# Mutating a nanobody against the copper chaperone PCu(A)C

The target was the copper chaperone PCu(A)C from Streptomycetaceae.

Target sequence: MTRRTTVLSSAVALAAALALTGCSSGGGEPELKVSGAYMPQPVMDIAGGFLTIKNTGGSADRLTSVTSTVSDDVTMHETKGQTMRRVESFDIPAGGELELARGGNHLMFMELKKKPKQGEKVSIELHFEKTGPIEVDVPVEVPNYNPQQR

Starting nanobody: ELQLVESGGGLVQAGGSLTVSCAASGFISRINLMGWSRQAPGKERELVAAIDNDFSTAYADTVKGRFTISRDNAKNTLYLQMNSLKPEDTAMYYCAAATSAGWPVSVDSLDYWGQGTQVTVSG

Backbone model:
């Protein structure tokens, strides 16, 4: 059930676990869907990473780490106003979402081993407090790519 | 309006060291991304180093290991320490800043620019 390309198959492998988690009331499991992933092509040895995680489940989860083949040091940063700071986790509220976007909360891929180029994909693995790991293929876009900006 | 003024450029022999500085007219603690770019005659401006307000740094491959960027928020000053200078490091060096958060940074994403300070490396 790790096929990312179809919305319809999102829960099945842990969907065997799916049958375990049918109740939504009072402590159902998180139900996470990752979308909108991208990485603007880095011009130096740090890259940014962006995505959205929606939680349609009955309980909150938490993004606790990210691993990648392009960096041994992937960090999470929150943005408040004009100031960034490193955080150790991001909350993903029940019935809510975590949005990582340019100008907002985001991932940083420190000390890149290789600089990925536009058109390539970077495989990352998202680790959570409750949900098992989710692998995401992140497309590399042009350096100034920002889908939320007009 | 944020204003950036570079200083410390000059003539240096190959293999030498030089520090350039950038004084800001406002509090750089409110500025997420700052960096140094350079432009040699007849070439495009290139970003060589950048630093965020959490002190994470990035460098272009051509300068990594030789250049060190730092910021002193109390003095509102950005620095570039340049060691092991080569004739190809000869350029006008520009201080720059962006108000938007988020890596990566590029020349096109920088909102504020200084007038530059000339560094000339004779060989």
């Amino acid at each position: 059930m790790t096929r990312r390309t179809t919305v319809l198959s999102s829960a099945v492998a842990l969907a065997a676990a799916l049958a375990l988690t049918g109740c939504s009331s009072g402590g159902g499991e998180p139900e996470l869907k990752v979308s909108g992933a991208y990485m603007p092509q880095p011009v130096m040895d740090i890259a940014g990473g962006f995505l959205t995680i929606k939680n349609t489940g009955g309980s909150a989860d938490r993004l606790t780490s990210v691993t990648s083949t392009v960096s041994d040091d992937v960090t999470m940063h929150e943005t408040k106003g004009q100031t960034m700071r490193r955080v150790e986790s991001f909350d993903i509220p029940a019935g809510g979402e975590l949005e990582l976007a340019r100008g907002g909360n985001h991932l940083m891929f420190m000390e890149l081993k290789k600089k990925p180029k536009q058109g390539e994909k970077v495989s990352i693995e998202l680790h959570f407090e409750k949900t098992g790991p989710i692998e995401v293929d992140v497309p590399v876009e042009v350096p100034n790519y920002n889908p939320q900006q007009r | 309006e944020l204003q950036l003024v570079e200083s410390g450029g000059g003539l240096v022999q190959a293999g030498g060291s030089l520090t350039v500085s950038c004084a800001a007219s406002g509090f750089i603690s409110r500025i997420n991304l700052m960096g140094w770019s350079r432009q040699a005659p007849g070439k495009e401006r290139e970003l060589v180093a950048a630093i965020d307000n959490d002190f994470s740094t990035a460098y272009a491959d051509t300068v990594k290991g030789r250049f060190t960027i730092s910021r002193d928020n109390a003095k509102n000053t950005l620095y570039l320490q340049m060691n092991s200078l080569k004739p190809e490091d000869t350029a006008m060096y520009y201080c720059a800043a962006a108000t938007s958060a988020g890596w990566p940074v590029s020349v096109d994403s920088l909102d504020y620019w200084g007038q530059g300070t000339q560094v000339t490396v004779s060989g």

Every structure and outcome here was computed, so each verdict reflects a prediction about the interface and not a measurement at the bench.

## Round 1: G102D

We begin in the nanobody's CDR3 loop, where G102D was predicted to be helpful. The glycine had only grazed target M84 and H106. Aspartate lay against target F50, R102 and H106, formed a salt bridge with that arginine, and hydrogen-bonded to the backbone of target G103. Next door, binder A101 gave up its own backbone bond to G103.

The likely lesson was that an acid placed beside a target arginine could more than repay a lost hydrogen bond. This design became the current lead.

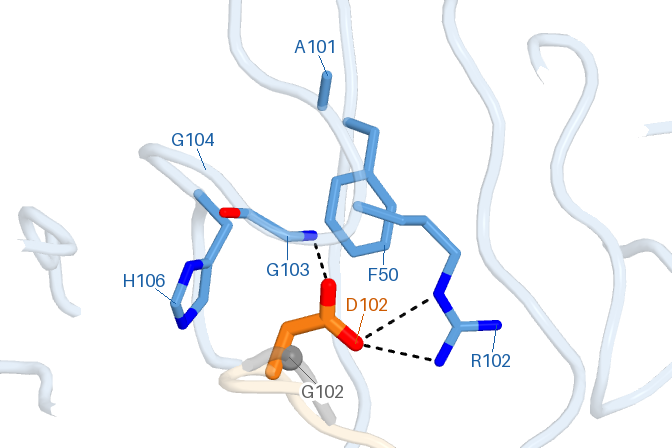
G102D, with the old residue in gray, the new side chain in orange, and target residues including F50, R102, G103 and H106 in blue. Here and below, any dashes link polar atoms that lie close in one sampled model; only those that persist from model to model count as bonds in the text.

## Round 2: A58V+W103K

Next came A58V+W103K, in CDR2 and CDR3, and predicted affinity was far lower. Binder A58 had rested on target M44 and I46, and binder W103 on target I46 and M108. The mutant could not be placed reliably on the target, leaving no new contacts to inspect.

Lysine may have suited that greasy surface poorly, or valine may have been too large for the alanine's space. Because the mutations came together, neither could be singled out, and both were dropped.

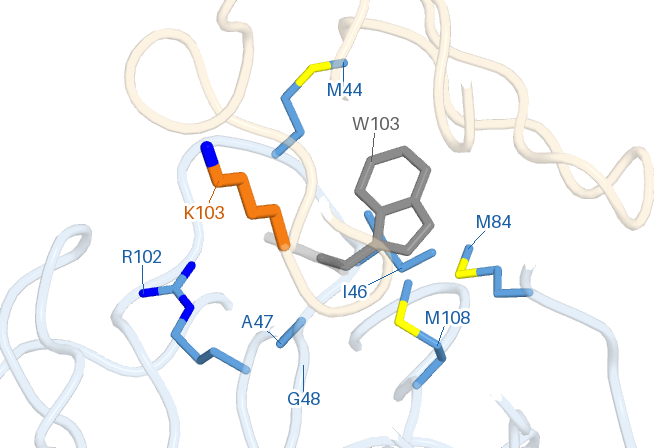
W103K, shown with target residues including M44, I46, M84 and M108.

## Round 3: Y59R

Y59R, in CDR2, raised predicted affinity. The tyrosine had held target D45 through a backbone hydrogen bond alone. Arginine kept that bond, laid its side chain against D45 and added a salt bridge.

Binder K64 lost its own bridge to D45, and binder D102 moved off target H106. Arginine at 59 was apparently the better-placed partner for this acid, and it joined the current lead.

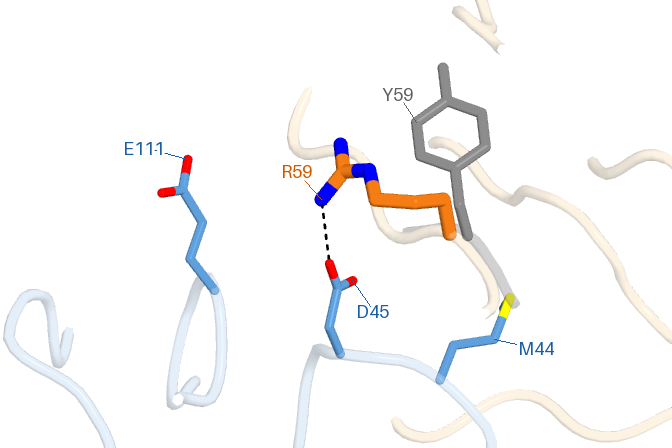
Y59R beside target M44, D45 and E111.

## Round 4: S106T

Back in CDR3, the conservative mutation S106T was predicted to be helpful. Serine had brushed target V43, while threonine brushed both V43 and P143. An extra methyl group could suit those nonpolar neighbors, but such faint contacts did not really explain the gain. The threonine was carried forward.

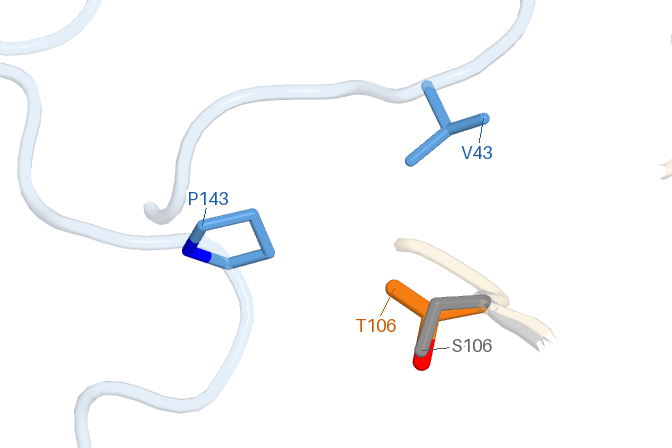
S106T with target V43 and P143.

## Round 5: A101V

A101V, also in CDR3, left predicted affinity about the same. Alanine had been making only glancing contact with target M84, whereas valine settled against target T79, Q82 and G103. Touching more of the target was evidently not enough, and the current lead kept its alanine.

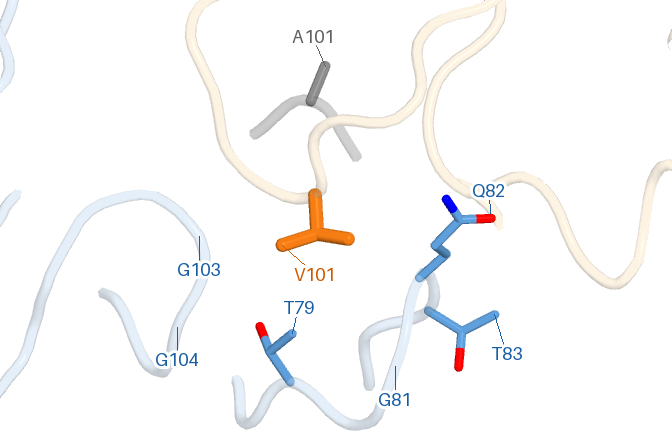
A101V among target residues including T79, Q82 and G103.

## Round 6: V105I

Farther along the loop, V105I was predicted to be harmless, with no advantage either. Both side chains merely skimmed target V43 and M44, although binder P104 gained a backbone hydrogen bond to target R102. The extra carbon probably found little to do, and valine stayed.

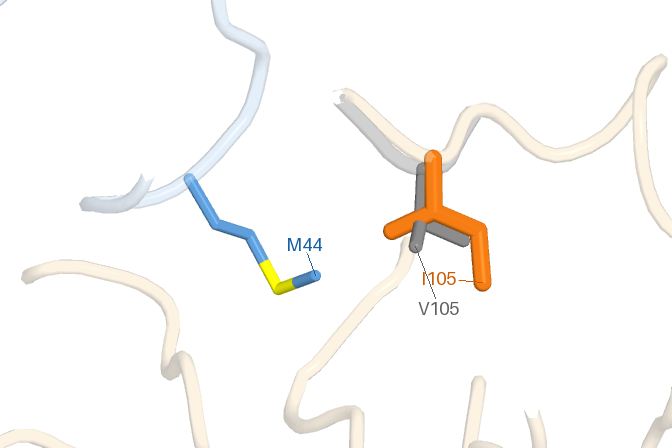
V105I near target M44.

## Round 7: P104V

What about the CDR3 proline itself? With P104V, predicted affinity was essentially unchanged. Proline had sat against target P40 and P42; valine kept P40 and exchanged P42 for target F50 and R102.

Elsewhere, binder N32 gained contact with target T83 and hydrogen bonds to the backbone of Q82 and M84, while binder N53 lost its bond to M84. These trades seemed to cancel, and the mutation was not kept.

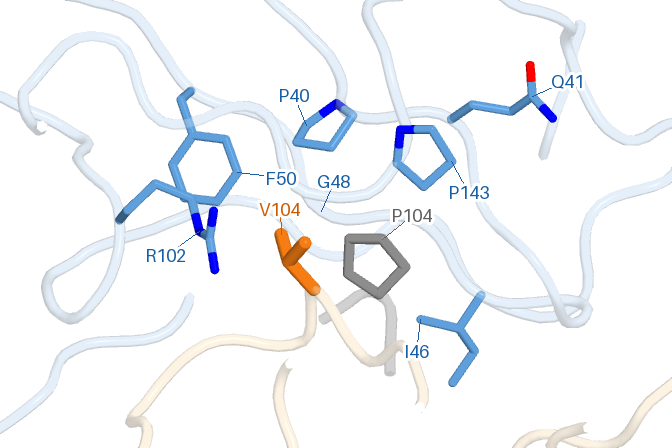
P104V with target residues including P40, F50 and R102.

## Round 8: N53S+S100T

N53S+S100T paired a CDR2 mutation with one in CDR3, and predicted affinity was higher. Serine 53 preserved the asparagine's hydrogen bond to the backbone of target M84 and also nestled against target T83. Binder position 100 had no lasting contact with the target as either serine or threonine, while binder T106 now pressed on target V43.

The shorter residue at 53 may have fitted the target strand more closely, or T100 may have influenced the shape of CDR3. The credit belonged to the pair, and both entered the current lead.

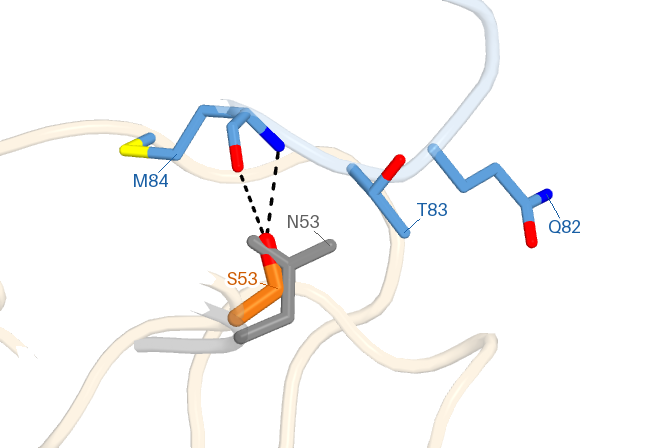
N53S alongside target Q82, T83 and M84.

## Round 9: P104Y

P104Y put an aromatic ring into CDR3 and was predicted to be very harmful. In place of the proline's contacts with target P40 and P42, tyrosine reached target A47 and G48 and hydrogen-bonded to the G48 backbone. Its own backbone bonded to target R102, but binder W103 lost its backbone bond to that residue, and binder T106 came away from target V43.

Since valine had been tolerated here, losing proline was unlikely to be the whole problem. More plausibly, the large ring displaced the loop from its seat around target P40. Proline remained.

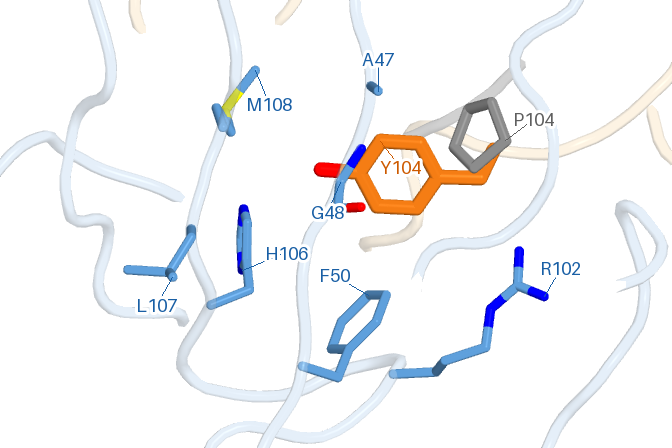
P104Y with target residues including A47, G48, F50 and R102.

## Round 10: S56I

With S56I, in CDR2, predicted affinity fell sharply. Serine had rested on target M110. Isoleucine touched both M108 and M110, and binder A101 gained contact with target M84.

On paper, a hydrophobic residue beside methionines looked attractive, and the contacts did not account for the loss. A bulky, branched side chain may have been awkward at this point in the loop. The current lead retained serine.

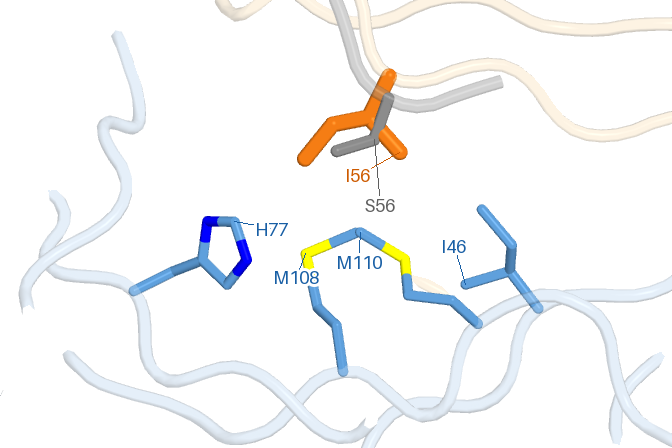
S56I with target I46, H77, M108 and M110.

## Round 11: R59W

R59W revisited CDR2 position 59 and was predicted to be harmful. Tryptophan maintained the backbone hydrogen bond to target D45 but lost the arginine's side-chain contact and salt bridge. Binder K64 recovered its bridge to D45, while binder W103 lost its backbone bond to target R102.

Both tyrosine and tryptophan had now fared worse than arginine, which suggested that charge mattered here more than size. Arginine stayed.

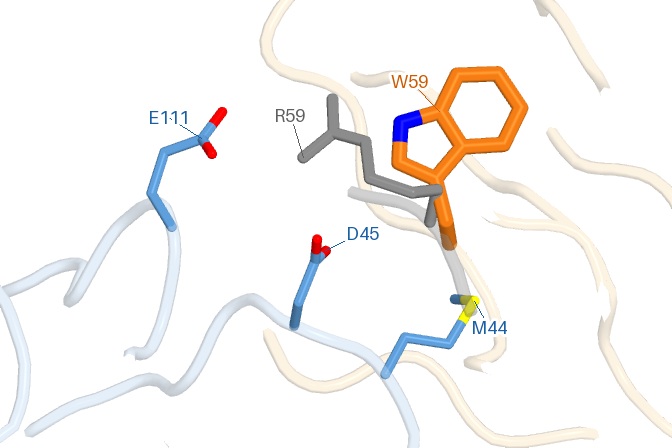
R59W next to target M44, D45 and E111.

## Round 12: P104A+T106V

The CDR3 pair P104A+T106V made little difference to predicted affinity. Alanine 104 touched target P40, F50 and R102, much as valine had, and took over the backbone bond to R102 from binder W103. Valine 106 leaned on target P143 in place of V43.

Binder N32 also reached target T83, and target D45 gained a backbone-to-backbone bond with binder R59 and a salt bridge with binder K64. This looked like an equivalent arrangement, and the current lead was unchanged.

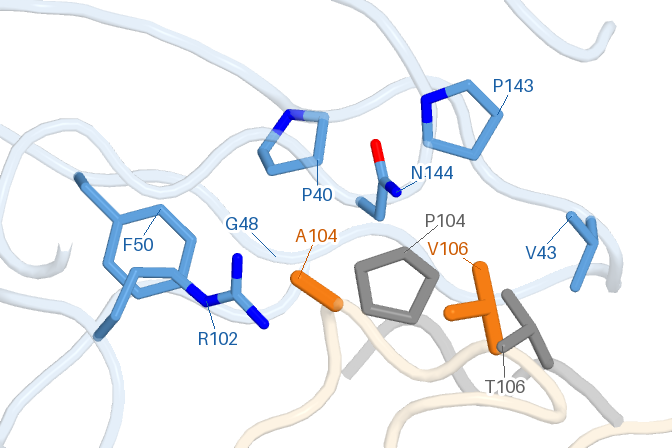
P104A+T106V with target residues including P40, V43, F50, R102 and P143.

## Round 13: D54S

D54S, in CDR2, was predicted to be harmless, though no improvement. Aspartate had touched target H77, M84 and R85, with hydrogen bonds to H77 and the R86 backbone. Serine retained only the M84 contact. Binder W103 also slipped off target M84, and binder T106 off target V43.

Why so little effect? The contacts gave no answer, although polar bonds can yield little net benefit when the same groups could otherwise bond to water. Aspartate was retained.

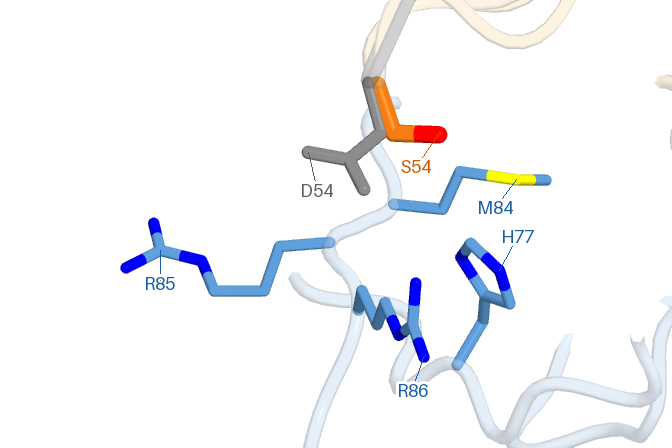
D54S beside target H77, M84, R85 and R86.

## Round 14: S56I+A101V

S56I+A101V combined two earlier mutations, and predicted affinity was much lower. Isoleucine again added target M108 to the serine's M110 contact, and valine met target M84 where alanine had had no stable partner. Binder N32 engaged target Q82, and binder R59 gained a backbone-to-backbone bond with target D45. However, binder D52 lost target M84, and binder S53 lost its hold on both T83 and M84.

S56I was the likelier culprit, having caused a large drop alone. Valine did not rescue it, and the pair was discarded.

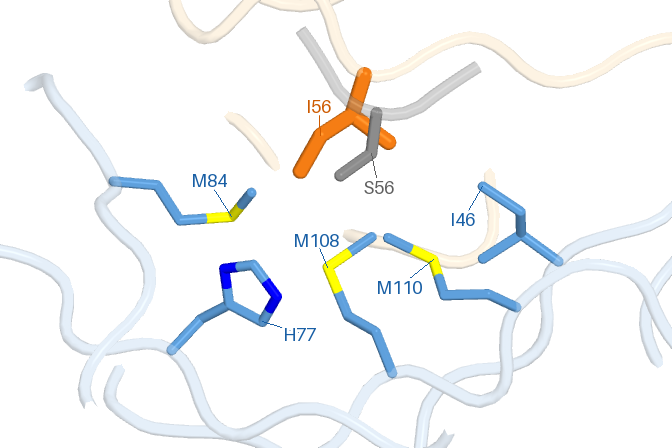
S56I amid target I46, H77, M84, M108 and M110.

## Round 15: A101V+P104V

Putting two valines into CDR3 with A101V+P104V was predicted to be harmful. Unlike the alanine, valine 101 touched target T79, Q82 and G103, and its backbone bonded to T79. Valine 104 again traded target P42 for F50 and R102. Binder R59 and D102 gained contacts too, but binder S53 lost its bond to target M84, and binder D54 let go of target R85 and R86.

Each mutation had been neutral alone, though on an earlier lead. Together they may have favored CDR3 contacts at the expense of CDR2, and neither was adopted.

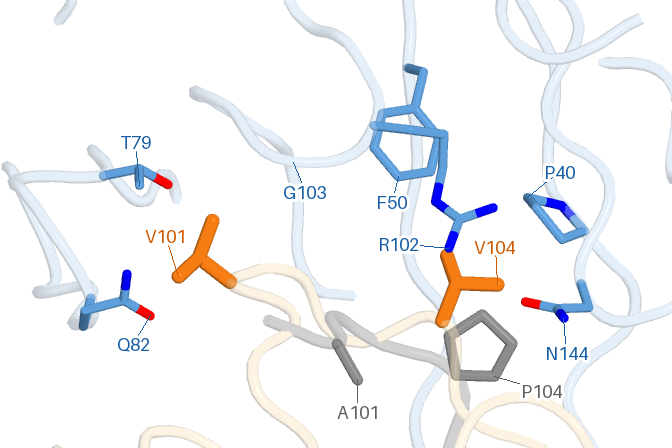
A101V+P104V with target residues including P40, F50, T79, Q82 and R102.

## Round 16: R30H

In CDR1, R30H was predicted to be neutral. Arginine and histidine both made only fleeting contact with target Q82 and T83, so the position probably lay too far out for this swap to matter. The current lead kept arginine.

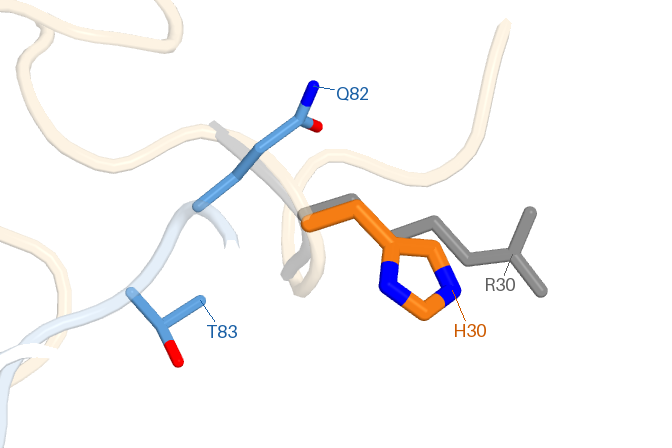
R30H near target Q82 and T83.

## N53S+Y59R+S100T+G102D+S106T

The best design overall was the one from round 8, carrying N53S+Y59R+S100T+G102D+S106T. Its predicted affinity was far higher than that of the starting nanobody, and its interface was modelled with confidence.

Final sequence: ELQLVESGGGLVQAGGSLTVSCAASGFISRINLMGWSRQAPGKERELVAAIDSDFSTARADTVKGRFTISRDNAKNTLYLQMNSLKPEDTAMYYCAAATTADWPVTVDSLDYWGQGTQVTVSG

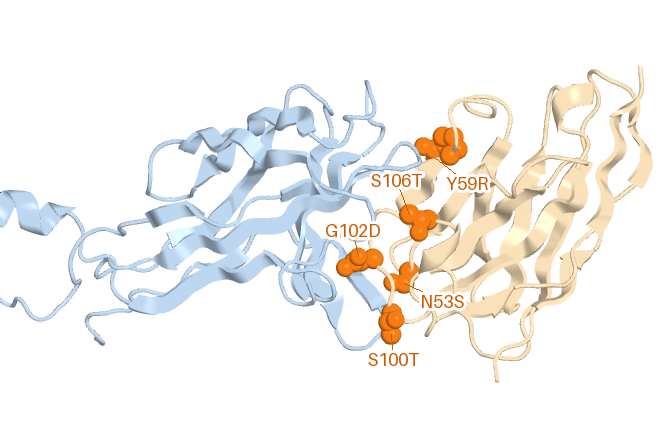
The whole final complex, with the target in pale blue, the binder in pale orange and the side chains that differ from the start as orange spheres.

So what did this target want from a binder? The predictions favored matched charges around a nonpolar center. Binder L47, A58 and W103 covered the target's M44, I46, M84 and M108. Around them, an acid at binder 102 met target R102, arginine at binder 59 met target D45, and the untested binder D61 paired with target K115.

Elsewhere the predictions favored compact side chains. In the binder's CDR2, that meant serine at 56 and, together with T100 in CDR3, serine at 53 against the target's T83 and M84. Position 54 accepted aspartate or serine. In CDR3, threonine was preferred to serine at 106, and 104 accepted proline, valine or, alongside T106V, alanine.

The predictions argued against isoleucine at binder 56, tyrosine at 104, aromatics in place of R59, and the pairs A58V+W103K and A101V+P104V. Added contact alone was a poor guide: the most readily explained gains in predicted affinity came from giving a charged target residue a well-placed partner.